The target is a peptidoglycan binding domain-containing protein from Actinomycetes: MERVAGDTAAPAPRPSATAPATSAPSAPARVPAEEGFLREGDSGPEVAELQERLLRIPDVYRSGAPDGRYDATLSAAVARFQLWYGVRGDETGVYGDDTRFALESRTGRPEG

The starting binder is an antibody Fv: VH: QVQLVQSGAEVKKPGSSVKVSCKASGYTFTDFFISWVRQAPGQGLEYLGYILPYDDHTNYNDKFKGRVTITADKSTSTAYMELSSLRSEDTAVYYCARVSLSYDYDDAYVWGQGTMVTVSS VL: DVVMTQSPLSLPVTLGQPASISCRSSQSPVSKYLKNLLYWFQQRPGQSPRRLIYKISERASGVPDRFSGSGSGTDFTLKISRVEAEDVGVYYCMQMFQLPPTFGQGTKLEIK

This is the structural model for those sequences.
Amino acid sequence: MERVAGDTAAPAPRPSATAPATSAPSAPARVPAEEGFLREGDSGPEVAELQERLLRIPDVYRSGAPDGRYDATLSAAVARFQLWYGVRGDETGVYGDDTRFALESRTGRPEG
Amino acid sequence: QVQLVQSGAEVKKPGSSVKVSCKASGYTFTDFFISWVRQAPGQGLEYLGYILPYDDHTNYNDKFKGRVTITADKSTSTAYMELSSLRSEDTAVYYCARVSLSYDYDDAYVWGQGTMVTVSS
Amino acid sequence: DVVMTQSPLSLPVTLGQPASISCRSSQSPVSKYLKNLLYWFQQRPGQSPRRLIYKISERASGVPDRFSGSGSGTDFTLKISRVEAEDVGVYYCMQMFQLPPTFGQGTKLEIK
């Protein structure tokens, strides 16, 4: 299993090509939400860290891989984690603050 | 060859407690949830709660108002369900079941043989 | 709680004839990621329940192909194309798309 050396805070937004108004949409790749939430369509090292942590939890991401892509399979795994671990503060299938807290509390630092 | 073997039948008085055991074999005990379900005579199935032995995470059916406690002993691969403040309507067969959240696989739900608990004065 | 309602509750069937059991949930699944968590169990006389159908329509290992499941939303069906003597027992649907998991009342299948 890959190790994550040091913890990374919520992912930073990617640069936007649109004019400033309320919020700017991302360029070709979706950027994470401003609160650092991760959701279907996102990609990057923060998604890979989520995937590696979920793989340490028995039986929620059984067919998963830490490829850094937040696809429908990852969304379903996050939803299963939320349901069975009683996480209620985030949208189902979205890796928000409550889900991150629950997952990080159970997976702590990388195993090694 | 997953197997869940439960403790023997019990006869209890109202107001007492019962603790039913469920010994698991044939798989890695910490990899799957253990669910508890009961069946009153001539009635259907009713969920009580579950535990993940990996980290002792539990969930309980609120209907039982805190009368159910589910625990696991990793060293013996055994789950336990304790029901307190017994009443006559708690008379039932109590089952444990191994549950997989990855329901894409046909090994997702394996039942124990059941434990009859009779509550009578 | 999600109430699962089965119909009929008693199902006498002539040997070799088809049987159909309906299961209706009181609530639709709130998450597209969890909507497939519907099971059918068979309980033969004097035995523990066993998984018959998982993921709405997938037969468990060792289940004959005369058993089939279908449904979506709130409406689910178990069908037996030709009832055999060993099919006598009680059939339960169960939902796991919302906590707590809940079962239907059971359908007792008998040979008439």

Binder residues carry H: (heavy) or L: (light) and are numbered sequentially along each chain; target residues have no prefix. At the start, H:F33, H:Y50, H:V99 and H:L101 surround W84 on a target helix. CDR-H3 also reaches the loop bearing D59 and R62, while CDR-L1 lies along the helix from S75 to L83.

All structures and effects of edits here are inferred from computational predictions, not measured.

## Step 1

Problem: What do H:F33V in CDR-H1 and H:H57D in CDR-H2 do together?

Solution: Predicted binding is about unchanged, so the start remains the working design. H:V33 still contacts W84, but the pose differs. H:D57 exchanges histidine's hydrogen bond to the W84 backbone and its Y85 packing for salt bridges with R62 and R80, which may compensate.

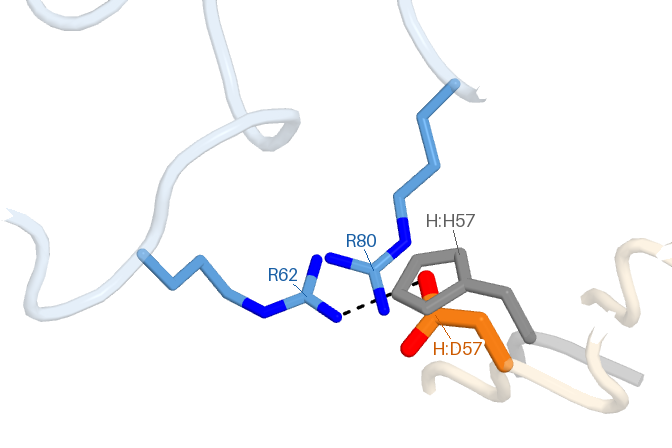
H:H57D with R62 and R80, showing the old side chain in gray, the new in orange and target residues in blue. These views use one predicted model apiece and draw its polar contacts as dashes; the text follows the consensus of the predictions, so the two can differ.

## Step 2

Problem: How does L:L99W in CDR-L3 fare?

Solution: It scores about level and is dropped. Leucine rests against L83, whereas the larger tryptophan only grazes it, and L:Y33 loses its hydrogen bond to S75.

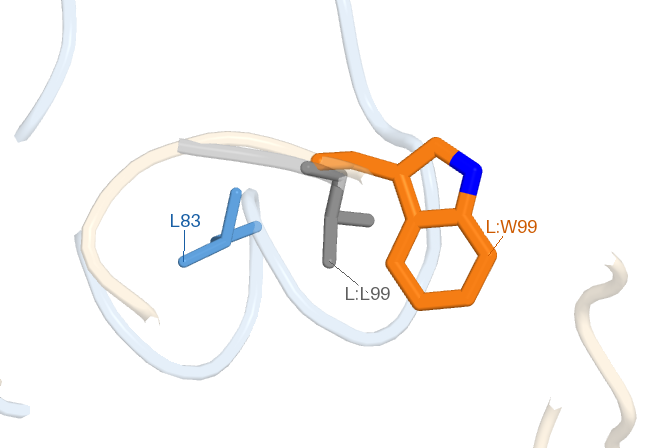
L:L99W with L83.

## Step 3

Problem: What follows from H:S102D and H:Y103D in CDR-H3?

Solution: The variant is predicted to bind more tightly and becomes the working design. H:S102 hydrogen-bonds to D59; H:D102 instead lies against D59 and R62 and bonds to the R62 backbone. H:D103 gives up tyrosine's faint R80 contact, and the L:Y33 bond to S75 disappears. Negative charge plausibly suits the nearby arginines, though this step cannot separate the edits.

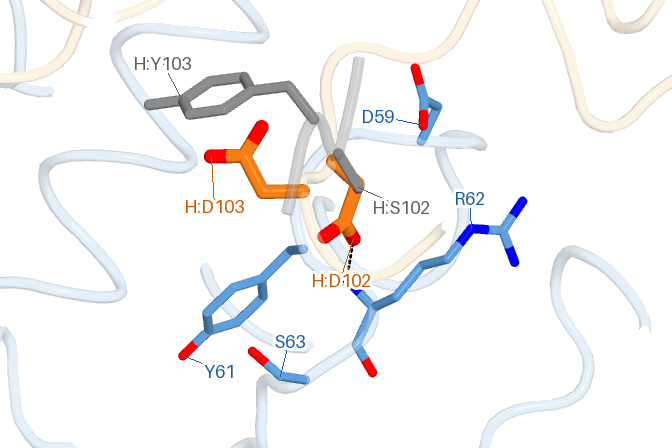
H:S102D and H:Y103D with D59, Y61, R62 and S63.

## Step 4

Problem: What happens with H:D106E in CDR-H3 and L:Y33I in CDR-L1?

Solution: The prediction hardly moves, and neither is kept. Neither H:D106 nor H:E106 holds a steady contact. L:I33 still covers S75, A76 and A79 but lacks tyrosine's hydrogen bond to E40, suggesting that bond is dispensable.

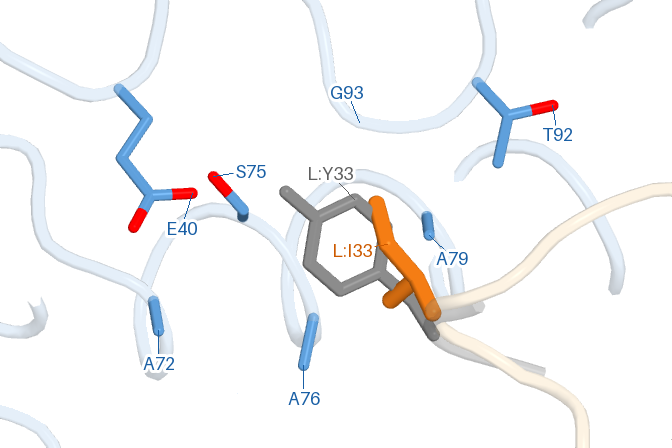
L:Y33I with E40, S75, A76, A79 and T92.

## Step 5

Problem: What does H:F32Y, adding a hydroxyl in CDR-H1, do?

Solution: Predicted binding is essentially unchanged, so phenylalanine stays. The pose shifts, the ring brushes R88 instead of D59 and R62, and H:Y105 loses a hydrogen bond to R62.

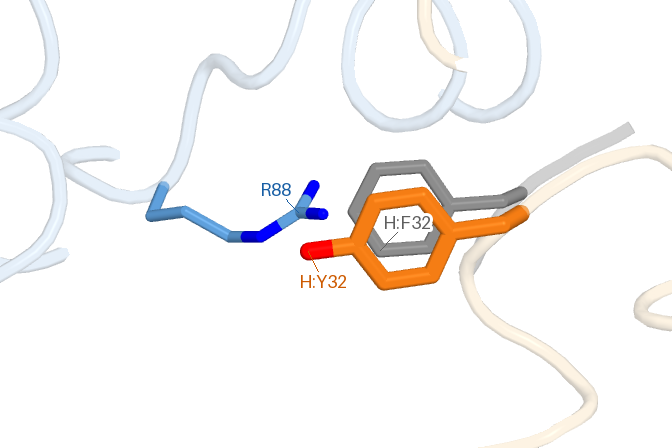
H:F32Y with R88.

## Step 6

Problem: How do H:Y105F in CDR-H3 and L:Y33G in CDR-L1 fare?

Solution: They roughly tie with the working design and are set aside. H:F105 lets go of R62. L:G33 loses the E40 bond and helix packing, and in a different pose bonds backbone to backbone with R106. The contacts do not explain why these losses cost so little.

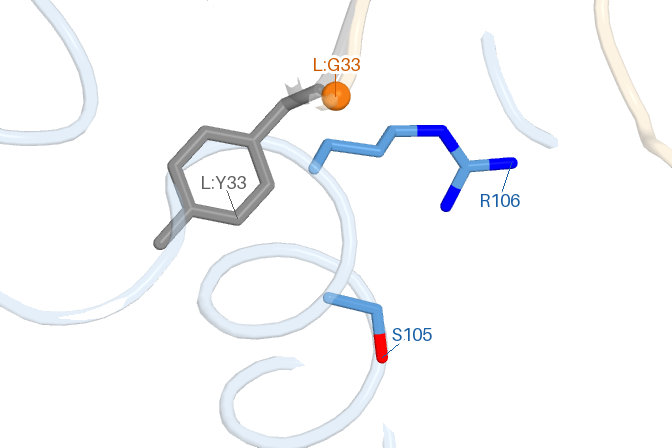
L:Y33G with S105 and R106.

## Step 7

Problem: What is the effect of H:H57L in CDR-H2?

Solution: This variant is predicted to bind more weakly, so histidine stays. Leucine's side chain cannot hydrogen-bond to the W84 backbone, and in a new pose it leaves Y85 for R62 and R80. Unlike aspartate in step 1, it offers those arginines no charge, which may leave the loss uncompensated.

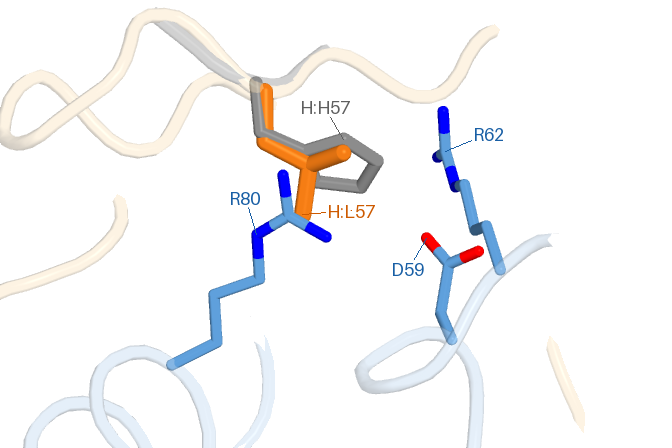
H:H57L with D59, R62 and R80.

## Step 8

Problem: What do H:D104Q and H:Y105I do in CDR-H3?

Solution: The pair scores about even and is not retained. H:Q104 skims S63, as aspartate does. H:I105 keeps tyrosine's contact with R62 without the hydrogen bond, which therefore seems to matter little.

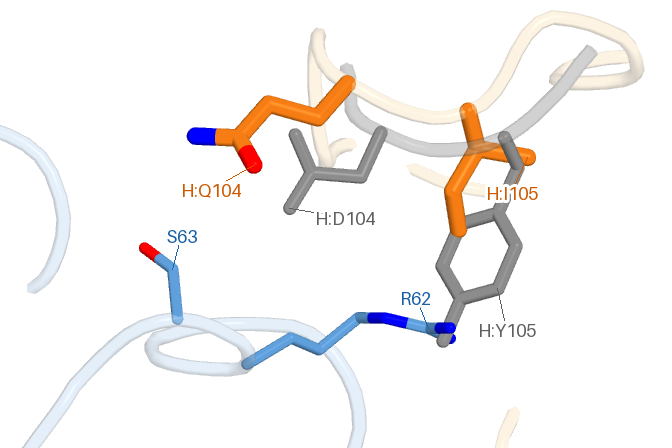
H:D104Q and H:Y105I with R62 and S63.

## Step 9

Problem: How does H:Y50V in CDR-H2 compare?

Solution: Predicted binding is much the same, and tyrosine remains. Valine still touches W84 but cannot bond to its backbone. Elsewhere H:Y105 loses its R62 bond, while H:D102 gains a salt bridge with R80 that may offset the losses.

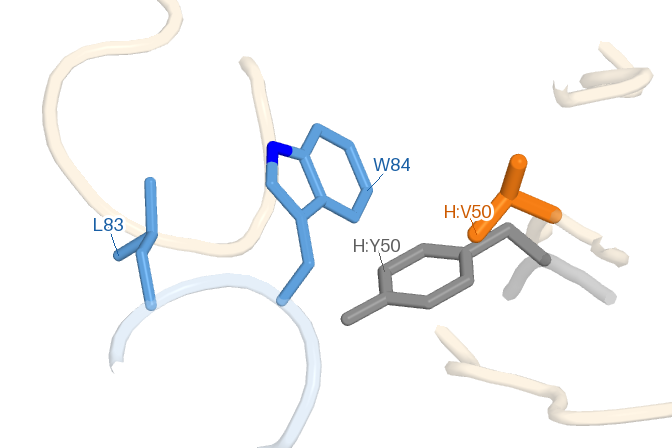
H:Y50V with L83 and W84.

## Step 10

Problem: What comes of L:F97W in CDR-L3?

Solution: It comes out ahead in the prediction and joins the working design. Either ring only grazes L83, and H:Y105 loses its hydrogen bond to R62, so the contacts leave this gain unexplained.

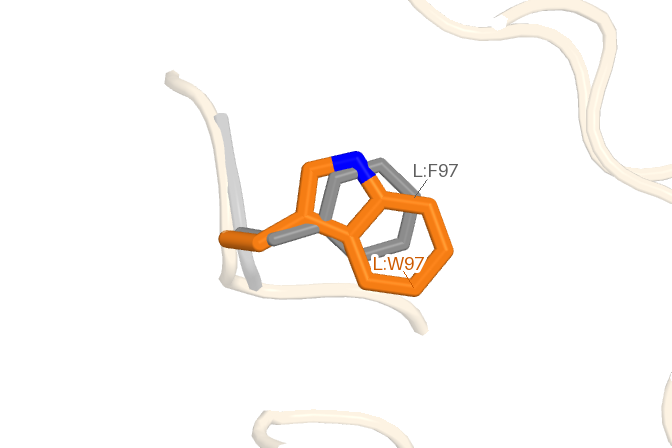
L:F97W, with no target residue near enough to draw.

## Step 11

Problem: What does H:D102Y do in CDR-H3?

Solution: Predicted binding is reduced, and aspartate stays. In the working design, H:D102 bonds to the R62 backbone and now forms a salt bridge with R80. Tyrosine instead meets Y85 and G86 in a different pose. Losing the charge pairing is a likely cause.

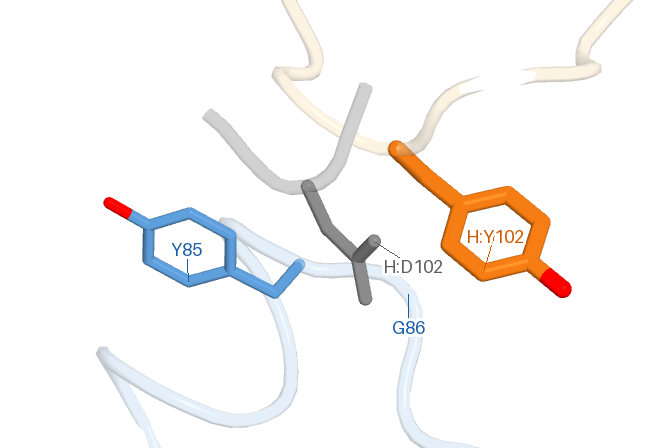
H:D102Y with Y85 and G86.

## Step 12

Problem: What happens when H:F33A removes a ring from CDR-H1?

Solution: Predicted binding is improved, and the edit is carried forward. Alanine keeps the contact with W84, and H:L52 moves from P58 onto W84 as well. The smaller side chain may let the tryptophan settle better among the heavy-chain loops.

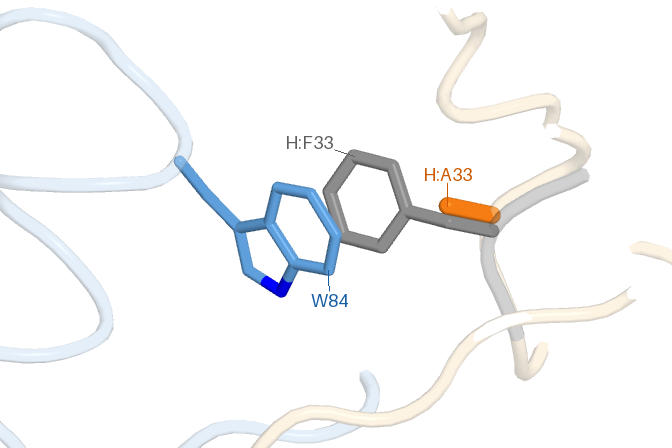
H:F33A with W84.

## Step 13

Problem: How does H:H57F in CDR-H2 fare?

Solution: It scores below the working design and is discarded. The W84 backbone bond and Y85 packing give way to contacts with D59, R62 and R80 in another pose. A ring without histidine's polar nitrogens apparently does not suffice.

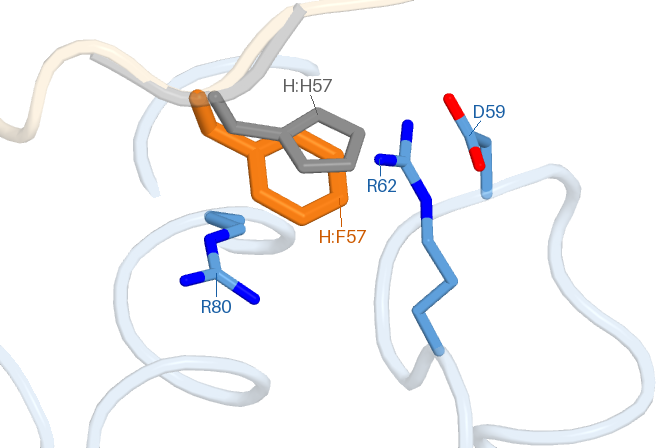
H:H57F with D59, R62 and R80.

## Step 14

Problem: What follows when H:D103Y restores a starting residue in CDR-H3?

Solution: The prediction is about level, so aspartate remains. It has no steady contact, and tyrosine merely brushes R62, while the H:D102 backbone gains a bond to R62. This suggests that H:S102D supplies the gain in step 3.

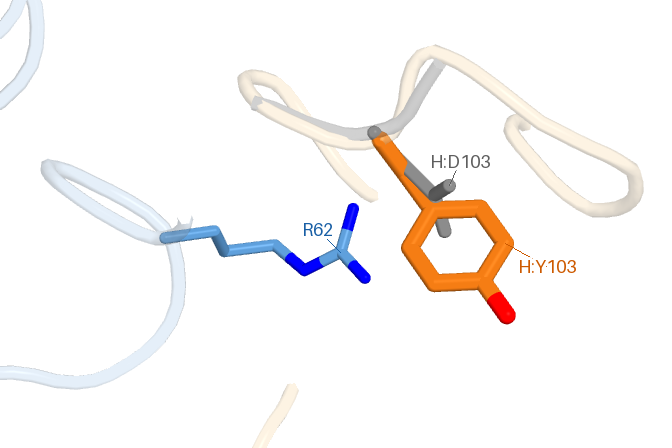
H:D103Y with R62.

## Step 15

Problem: What do H:L101A and H:D102Y do together in CDR-H3?

Solution: They come out far behind in the prediction and are dropped. H:L101 nestles against R80, L83 and W84, its backbone bonded to D59. In the shifted pose, alanine touches W84 and Y85 and bonds backbone to backbone with W84. H:Y102 again abandons R62 and R80 for Y85 and G86. The drop exceeds that in step 11, hinting that leucine matters too, although the working design has since changed.

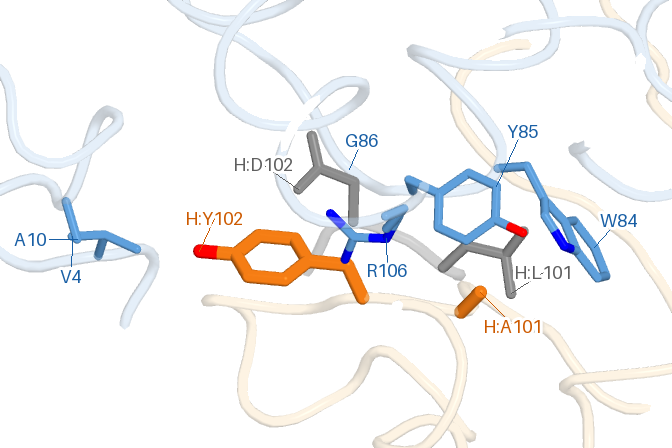
H:L101A and H:D102Y with W84, Y85, G86 and R106.

## Step 16

Problem: How does H:F32Y in CDR-H1 fare on the present working design?

Solution: Predicted binding is again about unchanged, and phenylalanine stays. It now lies against D59 and R62, whereas tyrosine keeps only R62 and gains no hydrogen bond to the target.

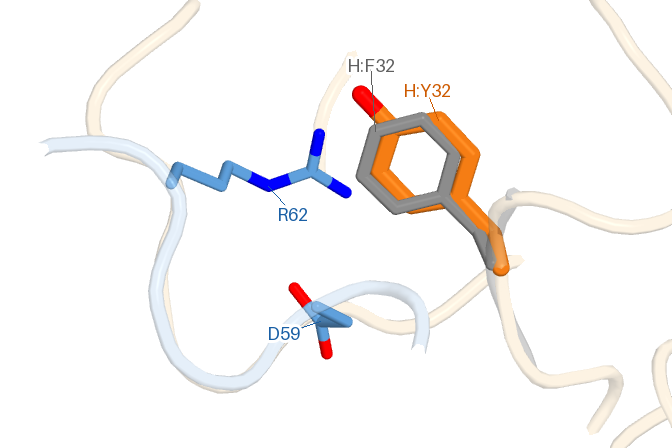
H:F32Y with D59 and R62.

## Step 17

Problem: What is the effect of H:D102F in CDR-H3?

Solution: The variant is predicted to bind far more weakly and is rejected. Phenylalanine contacts V60, Y61, R62 and R80, but the R80 salt bridge and the hydrogen bonds to D59 and R62 vanish. Nonpolar packing seems a poor substitute in this charged patch.

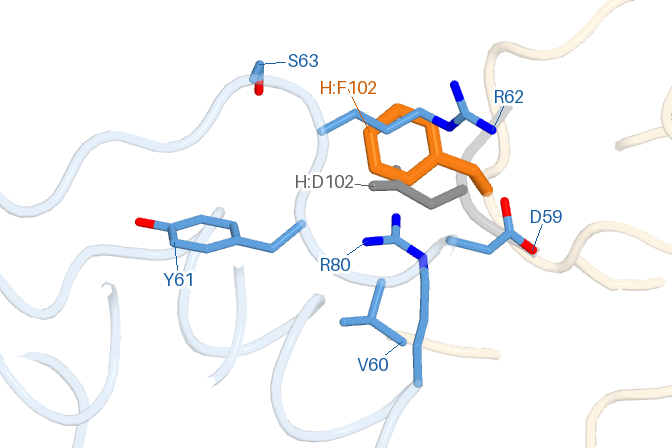
H:D102F with D59, V60, Y61, R62 and R80.

## What the predictions favor

The best design carries H:F33A, H:S102D, H:Y103D and L:F97W, and scores far above the start, with a confidently predicted interface: VH: QVQLVQSGAEVKKPGSSVKVSCKASGYTFTDFAISWVRQAPGQGLEYLGYILPYDDHTNYNDKFKGRVTITADKSTSTAYMELSSLRSEDTAVYYCARVSLDDDYDDAYVWGQGTMVTVSS VL: DVVMTQSPLSLPVTLGQPASISCRSSQSPVSKYLKNLLYWFQQRPGQSPRRLIYKISERASGVPDRFSGSGSGTDFTLKISRVEAEDVGVYYCMQMWQLPPTFGQGTKLEIK

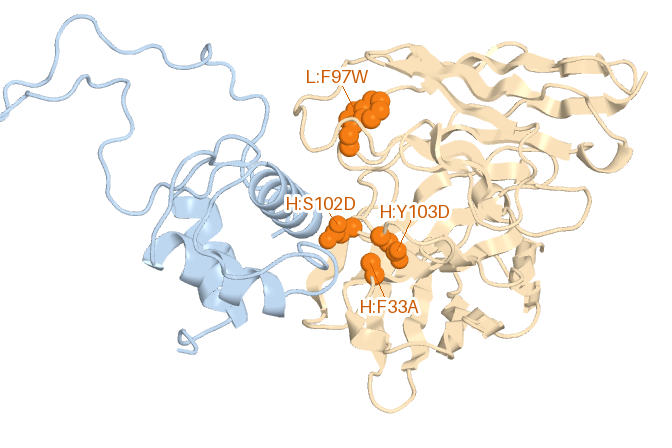
The final complex, with the target pale blue, the binder pale orange and side chains that differ from the start as orange spheres.

The modelled interface centres on W84, surrounded by H:A33, H:Y50, H:L52, H:V99 and H:L101. Nearby, H:D55 pairs with R106 and H:S100 bonds to D59, though neither is tested. The predictions favor small H:A33 over phenylalanine, polar H:H57 against the W84 backbone, and acidic H:D102 beside R62 and R80. They also prefer L:W97, for unclear reasons, and probably the hydrophobic bulk of H:L101.

H:F32, H:Y50, H:D103 through H:D106, L:Y33 and L:L99 tolerate the edits tried, with no predicted gain. The changes to avoid are nonpolar replacements for H:H57 and, above all, aromatic rings in place of H:D102.